The starting design is a 65-residue minibinder that sits against a DUF2442 domain-containing protein from Burkholderiales, pairing its own strands with those of the target.

Target sequence: MPIKARPFGCQEQFDWGADIHSVSYDGRLSIRVLRNRNRDDGIEVTFSQIDGFRLLDEVPLAEYWIAEDFPSGYPVLEVFDGGWAKEETARLGYTEQQREWMIVTAGACVSVFSKHEPEIHDAVWPAKV

Starting design: MKKKYRSVKLENAELIEEGEDYEIYELPPGSKIVFDLPDVKYTLEINVDVGEEKIIARIRAEEIN

Predicted starting complex, target first:
Amino acid sequence: MPIKARPFGCQEQFDWGADIHSVSYDGRLSIRVLRNRNRDDGIEVTFSQIDGFRLLDEVPLAEYWIAEDFPSGYPVLEVFDGGWAKEETARLGYTEQQREWMIVTAGACVSVFSKHEPEIHDAVWPAKV
Amino acid sequence: MKKKYRSVKLENAELIEEGEDYEIYELPPGSKIVFDLPDVKYTLEINVDVGEEKIIARIRAEEIN
Repeated sequence: MPIKARPFGCQEQFDWGADIHSVSYDGRLSIRVLRNRNRDDGIEVTFSQIDGFRLLDEVPLAEYWIAEDFPSGYPVLEVFDGGWAKEETARLGYTEQQREWMIVTAGACVSVFSKHEPEIHDAVWPAKV
Repeated sequence: MKKKYRSVKLENAELIEEGEDYEIYELPPGSKIVFDLPDVKYTLEINVDVGEEKIIARIRAEEIN
């Protein structure tokens, strides 16, 4: 199935050294993405409500990366056709469409089901002291 | 299993199923879940379903070597 995605909320492209710093759920989902594993700054992506999320490395997501129009290098995407949302809707027999979001780095990806757009802002996280 | 994915914290989690390379936990609604994702030497897969009455967390880890 063709997968279609578009960048959301961050027009900066991160390089291959970007990394998922942390994922924290406490009624809200917060994902911290470092611009590079050697830096202490990046973006924090926050969803006020989610129905679920998954963390995968890049190998199981190969069909995303090879999609013709996949927007490379952007840390946050909305998947608006195909993808995990389509597979889950079909598997469960639901008619209600899930909104799928992806937070992408070269080594790991977090996919999120949420009806709402995330908030995205720059942040700095000091070294553990 | 906790060695494989390091700093995974699941508040009030009850282990409800486990196999050779996976664990499935049930958590009360509103429970906190935190993953600190340092260098990864394992294929790590986490899938969390957030329901009104419970949270189900599925964790799979497989050594890359």

On the binder's fourth strand, I33, F35 and L37 form backbone hydrogen bonds with target Y25, V23 and H21. On its fifth, I46, V48 and V50 do the same with target L55, F53 and D51. Hydrophobic side chains from both strands gather around target F53 and L55, while binder D39, in a loop, forms a salt bridge with target R37. All structures described here are predictions, and every effect on binding is computed from them rather than measured.

## Trial 1: L44F

With L44F, the design is expected to bind about as well as before. Binder L44, on the fifth strand, rests against target L55. Phenylalanine extends that contact to target L56 and D57, and its backbone bonds with D57. The wider footprint brings no clear advantage, so the start remains the running best.

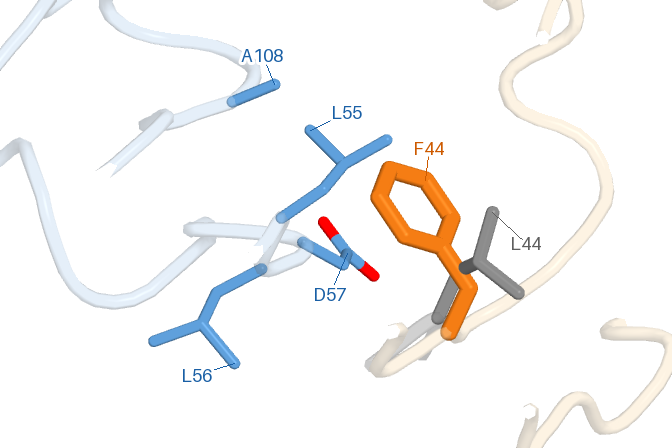
L44F beside target L55, L56, D57 and A108, with the old side chain in gray, the new one in orange and target residues in blue. The close-ups each come from a single predicted structure, whose polar contacts are dashed; the text follows the consensus of the predictions, so the two can differ.

## Trial 2: I55V

I55V leaves expected binding essentially unchanged and is not kept. Binder I55, on the sixth strand, only grazes target Y25, and the shorter valine has no lasting contact. Binder I33 and V34 meanwhile settle against target Y25 and S24. The position appears peripheral enough to spare a carbon.

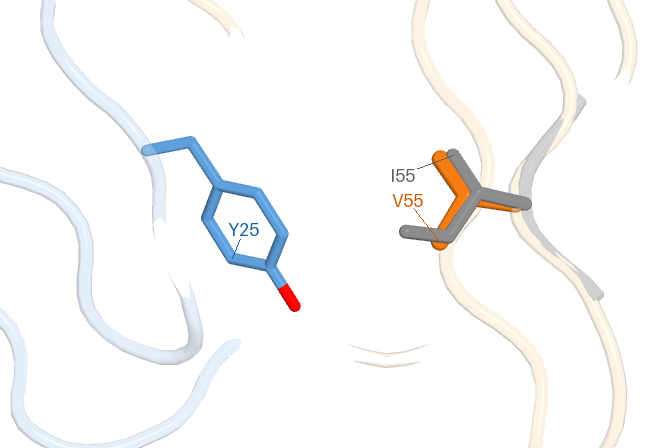
I55V with target Y25.

## Trial 3: V50P

The V50P variant is expected to be a far weaker binder and is set aside. Binder V50 nestles against target Y25, I50 and D51 and pairs with the backbone of D51. With proline, the binder cannot be placed reliably. Proline lacks an amide hydrogen and restricts the backbone, which probably disrupts the strand pairing.

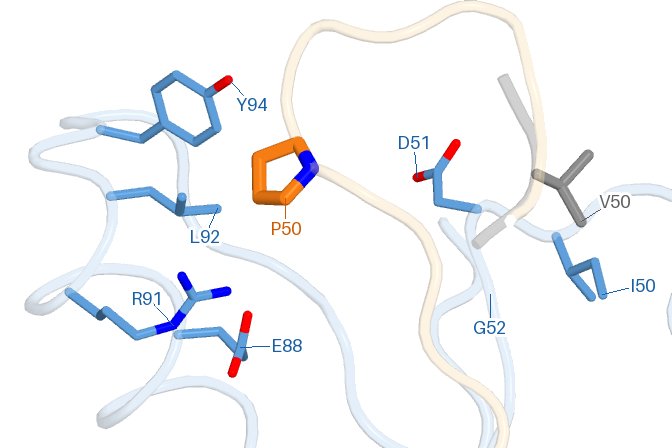
V50P laid onto the earlier design's pose, near target I50, D51 and G52.

## Trial 4: I46Y

A weaker binder is expected from I46Y, and the edit is dropped. Binder I46 meets target L55 through both its side chain and a backbone hydrogen bond, whereas the variant's position on the target is uncertain. Tyrosine may be too long and too polar for this hydrophobic site.

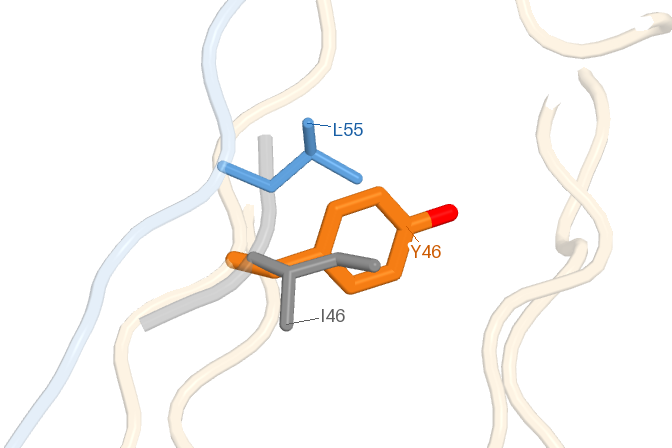
I46Y with target L55.

## Trial 5: I33V

I33V is expected to make neither a stronger nor a weaker binder, so isoleucine stays. Both residues hold the backbone hydrogen bond to target Y25. Both are also branched at the beta carbon, a shape well suited to strands, which may be why they are interchangeable here.

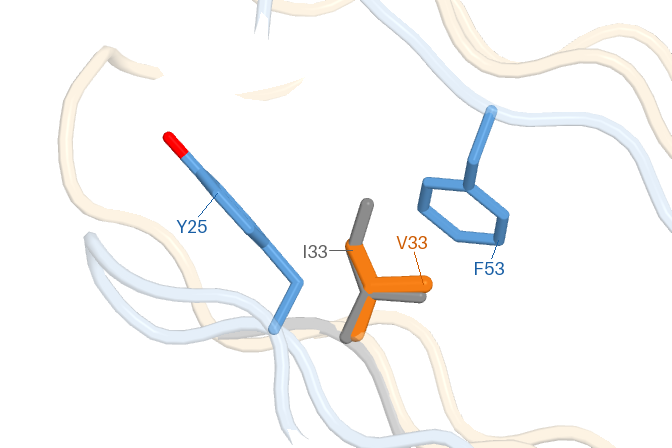
I33V with target Y25 and F53.

## Trial 6: D49W

With D49W, the design is expected to be a stronger binder and becomes the running best. Binder D49, on the fifth strand, brushes target D51 and G52. Tryptophan keeps these light contacts and just reaches E88 on a target helix. Such slight contact explains little, although removing a negative charge near the target's acidic D51 and E88 plausibly helps.

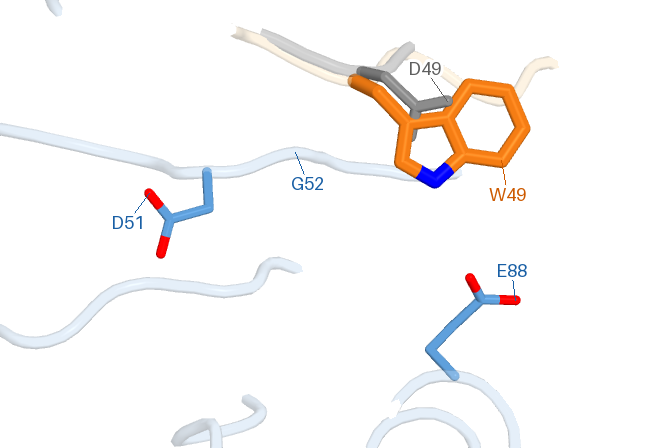
D49W with target D51, G52 and E88.

## Trial 7: T43K

Adding T43K to the design that now carries W49 gives no expected change in binding, and the edit is not retained. Binder T43, early in the fifth strand, only skims target D57, and so does lysine. Although the charges are complementary, no salt bridge forms in this model.

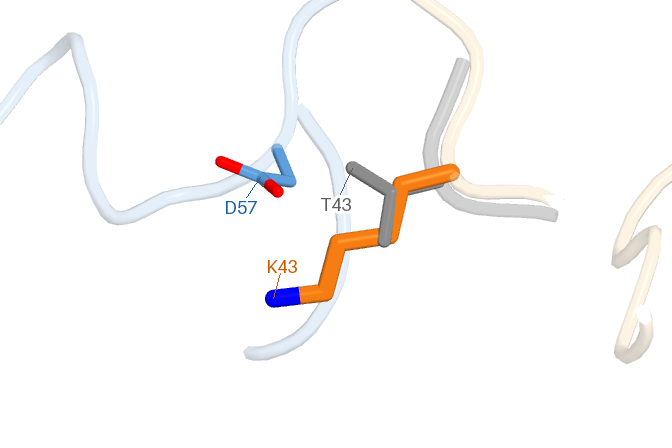
T43K with target D57.

## Trial 8: L44F

L44F, now tried alongside W49, is again expected to give a comparable binder. Here binder L44 lies loosely against target L55, L56 and D57. Phenylalanine presses closer and adds backbone hydrogen bonding to D57, but binder L37 loses its backbone bond to target H21. The gain on one strand may offset the loss on the other, and leucine stays.

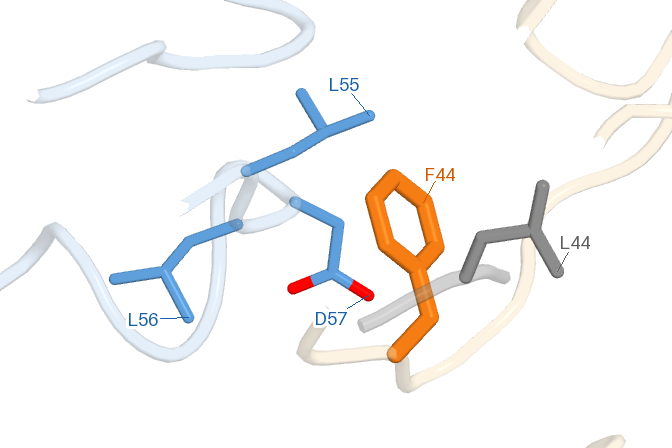
L44F with target L55, L56 and D57.

## Trial 9: I33V and D36Y

Together, I33V and D36Y are expected to make a weaker binder, and neither is kept. Binder V33 preserves the backbone bond to target Y25. Binder D36 has faint contact with target H21, S22 and K128, while tyrosine lies firmly against H21 and S22.

Because I33V was neutral in the starting design, suspicion falls on D36Y, perhaps through lost attraction to target K128. That edit is not tested alone, however, and the closer packing does not explain the decline.

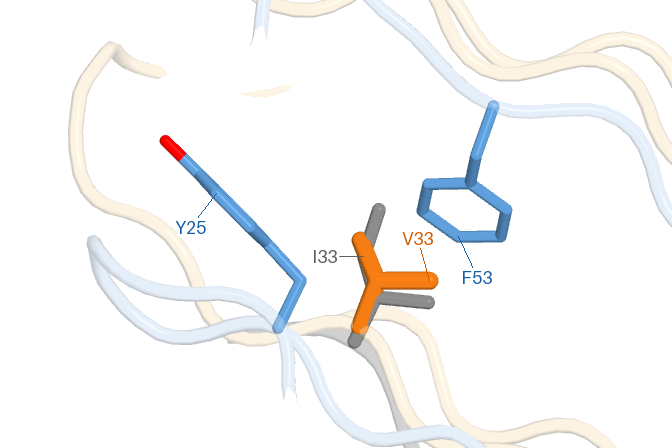
I33V with target Y25 and F53.

## Trial 10: T43R and E45M

The variant with T43R and E45M is expected to bind on a par with the running best and does not replace it. Arginine exchanges threonine's glancing contact with target D57 for packing against target V59. Methionine leans on target L56 just as glutamate does. The pair makes the binder less negative near an acidic target loop, yet creates no salt bridge.

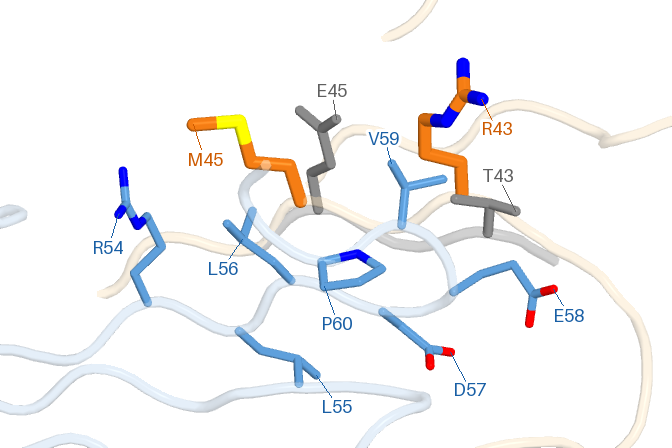
T43R and E45M beside the target segment from R54 to P60.

## Trial 11: F35V and N47E

Combining F35V with N47E is expected to yield a stronger binder, and both edits join W49 in the running best. Binder F35 lies against target V23, F53 and L55. Valine gives up that packing but keeps the backbone bond to V23. At binder position 47, glutamate retains asparagine's contact with target R54 and also reaches W84. Elsewhere, binder E45 comes close to the similarly charged target D57.

Valine's preference for strands could help, as could a longer, negative side chain beside target R54. Neither edit is isolated, so the gain belongs to the pair.

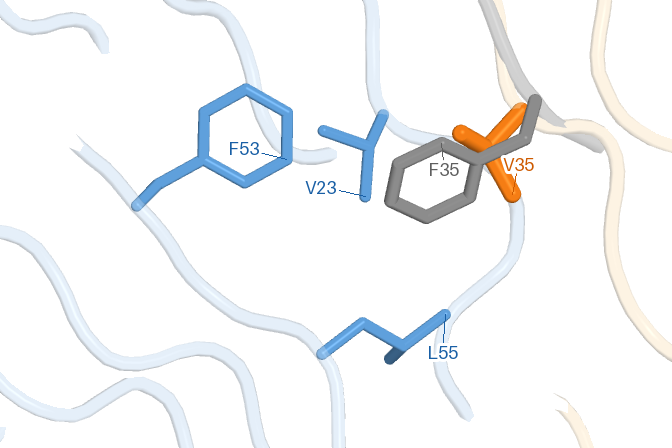
F35V with target V23, F53 and L55.

## Trial 12: V40I

No change in binding is expected from V40I, which is not carried forward. Binder position 40 lies in a loop, where neither valine nor isoleucine makes sustained contact with the target. The added carbon presumably has nothing to engage.

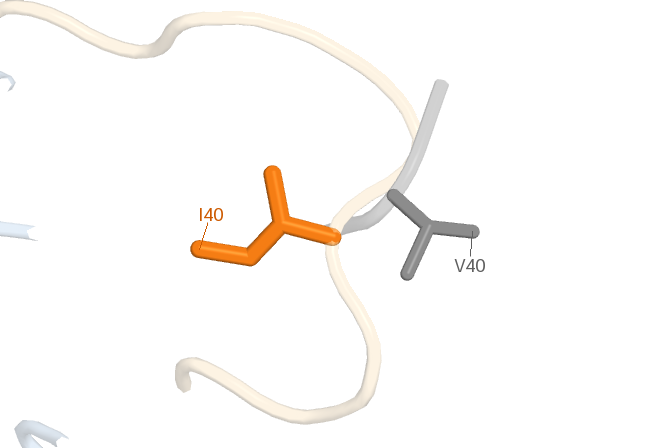
V40I, with no target residue close enough to be drawn.

## Trial 13: T43K

T43K, made on the design carrying V35, E47 and W49, is expected to produce a stronger binder and enters the running best. Whereas threonine grazes target D57, lysine lies along target E58 and forms a salt bridge with it. Binder L44 gains a backbone bond to target D57, and binder E45 no longer crowds that aspartate. In exchange, binder E47 leaves target R54 and approaches the negative E88.

The salt bridge and extended pairing probably outweigh these costs. The same edit was neutral in trial 7, so its value appears to depend on the surrounding sequence.

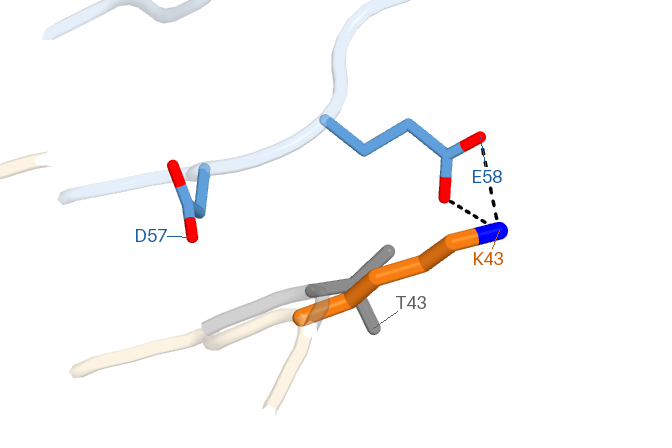
T43K with target D57 and E58.

## Trial 14: V50I

The V50I variant is expected to be a similarly strong binder, and valine stays. Isoleucine preserves the contacts with target Y25 and I50 and the backbone bond to D51, while adding packing against D51. Unlike proline, it leaves the backbone free to pair, which probably explains why it is tolerated.

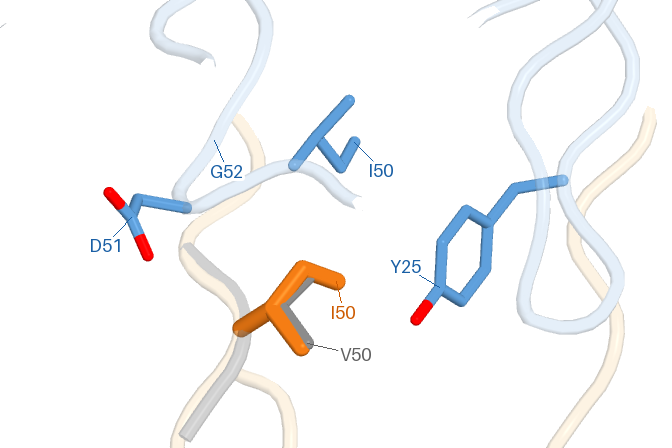
Binder edit V50I with target Y25, I50, D51 and G52.

## Trial 15: S7L and W49P

S7L with W49P is expected to give a far weaker binder, and both are discarded. Binder S7 lies in a loop with no persistent target contact. Binder W49, by now, sits snugly against target W84, E88 and F113. No dependable arrangement of the complex emerges for the variant. Proline is the likelier cause, since it removes the indole ring and interrupts a strand, but the edits are not separated.

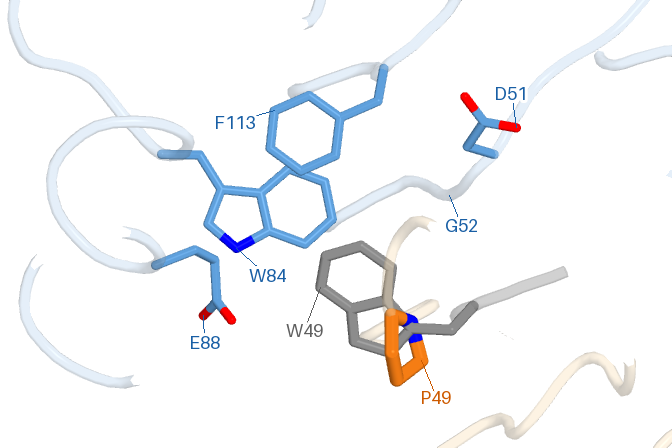
W49P laid onto the earlier design's pose, near target W84, E88 and F113.

## Trial 16: W49F

With W49F, the design is expected to be a much weaker binder, so tryptophan stays. Phenylalanine meets the same target residues, W84, E88 and F113. Farther along the strand, however, binder K43 loses its salt bridge to target E58, and binder L44 its backbone bond to D57. Binder E47 and V50 gain packing against target R54 and D51. The smaller ring may fill its site less fully and shift the strand, though the local contacts do not explain so large a drop.

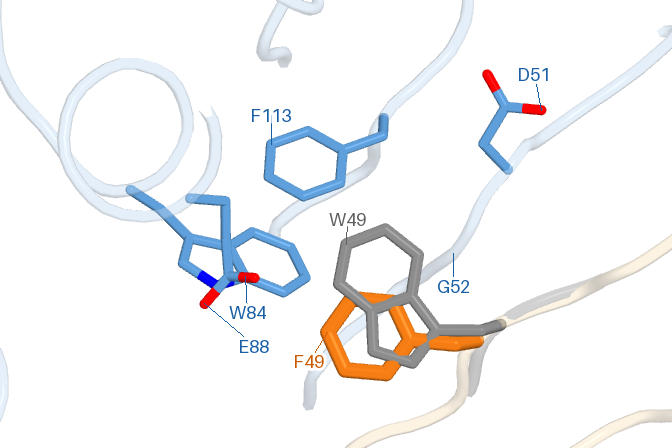
W49F with target W84, E88 and F113.

## Trial 17: W49Y

W49Y is expected to make a weaker binder and is not kept. Tyrosine retains tryptophan's packing against target W84, but replaces that against E88 and F113 with hydrogen bonds to E88 and R91. Binder K43 moves its salt bridge from target E58 to D57, and binder L44 loses its backbone bond. The new polar contacts may explain why tyrosine costs less than phenylalanine, while neither matches the broad indole.

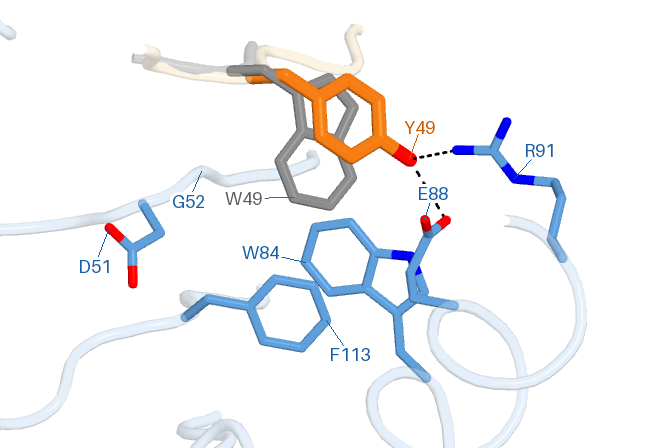
W49Y with target W84, E88, R91 and F113.

## Trial 18: V34A

From V34A, a weaker binder is expected, and the running best stands. Valine and alanine both have only marginal contact with target V23 and S24. Yet binder K43 again switches from target E58 to D57, binder L44 loses its backbone bond, and binder E45 nears the like charge of D57, although binder E47 regains target R54. Alanine favors strands less than valine does, so the effect may be indirect.

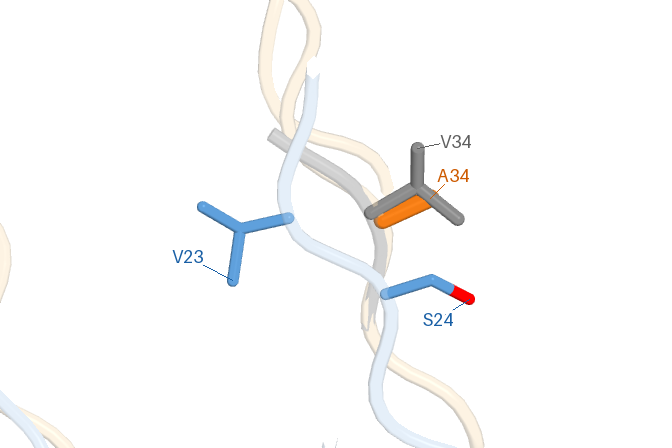
V34A with target V23 and S24.

## Trial 19: V48L

The V48L variant is expected to be a far weaker binder and is rejected. Leucine keeps valine's backbone bond and side-chain contact with target F53, and binder I33 gains contact with target Y25. Once more, binder K43 trades target E58 for D57, and binder L44 loses its backbone bond. Leucine's longer, differently branched shape may displace the strand, but the contacts leave the size of the loss unexplained.

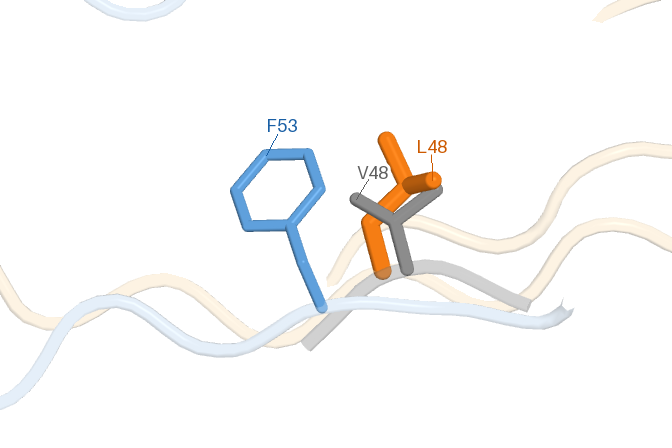
V48L with target F53.

## The resulting design

The best design overall is that of trial 13, carrying F35V, T43K, N47E and D49W. It is expected to be a far stronger binder than the start, and its interface is predicted with confidence.

Final design: MKKKYRSVKLENAELIEEGEDYEIYELPPGSKIVVDLPDVKYKLEIEVWVGEEKIIARIRAEEIN

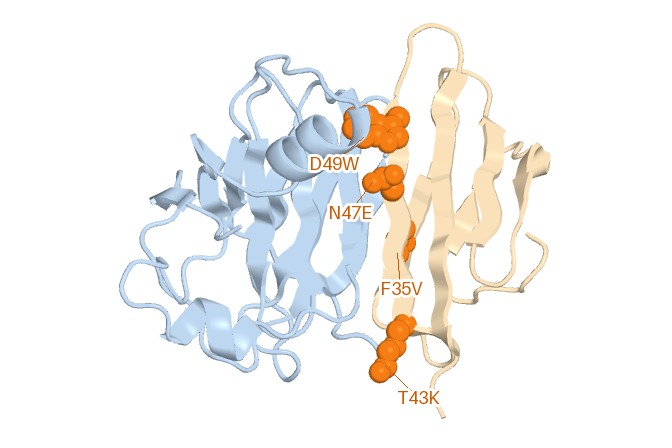
The whole final complex, with the target in pale blue, the binder in pale orange and the side chains that differ from the start as orange spheres.

For this target, the predictions favor a binder built on backbone pairing. Binder positions 33, 35 and 37 pair with target Y25, V23 and H21, and positions 44, 46, 48 and 50 with target D57, L55, F53 and D51. Beta-branched hydrophobic residues suit much of this framework: valine or isoleucine at 33 and 50, isoleucine at 46, and valine at 34 and 48.

They also favor tryptophan at binder position 49, against target W84, E88 and F113. Valine at 35 and glutamate at 47 are supported as a pair, and in their company lysine at 43 reaches target E58. Binder position 44 accepts leucine or phenylalanine, and conservative changes at 40 and 55 matter little.

The predictions disfavor proline in the fifth strand, smaller rings at 49, leucine at 48, alanine at 34, and tyrosine at 46 and probably at 36. They suggest judging each side chain by whether the whole strand stays paired, since its own contacts can persist while distant ones are lost.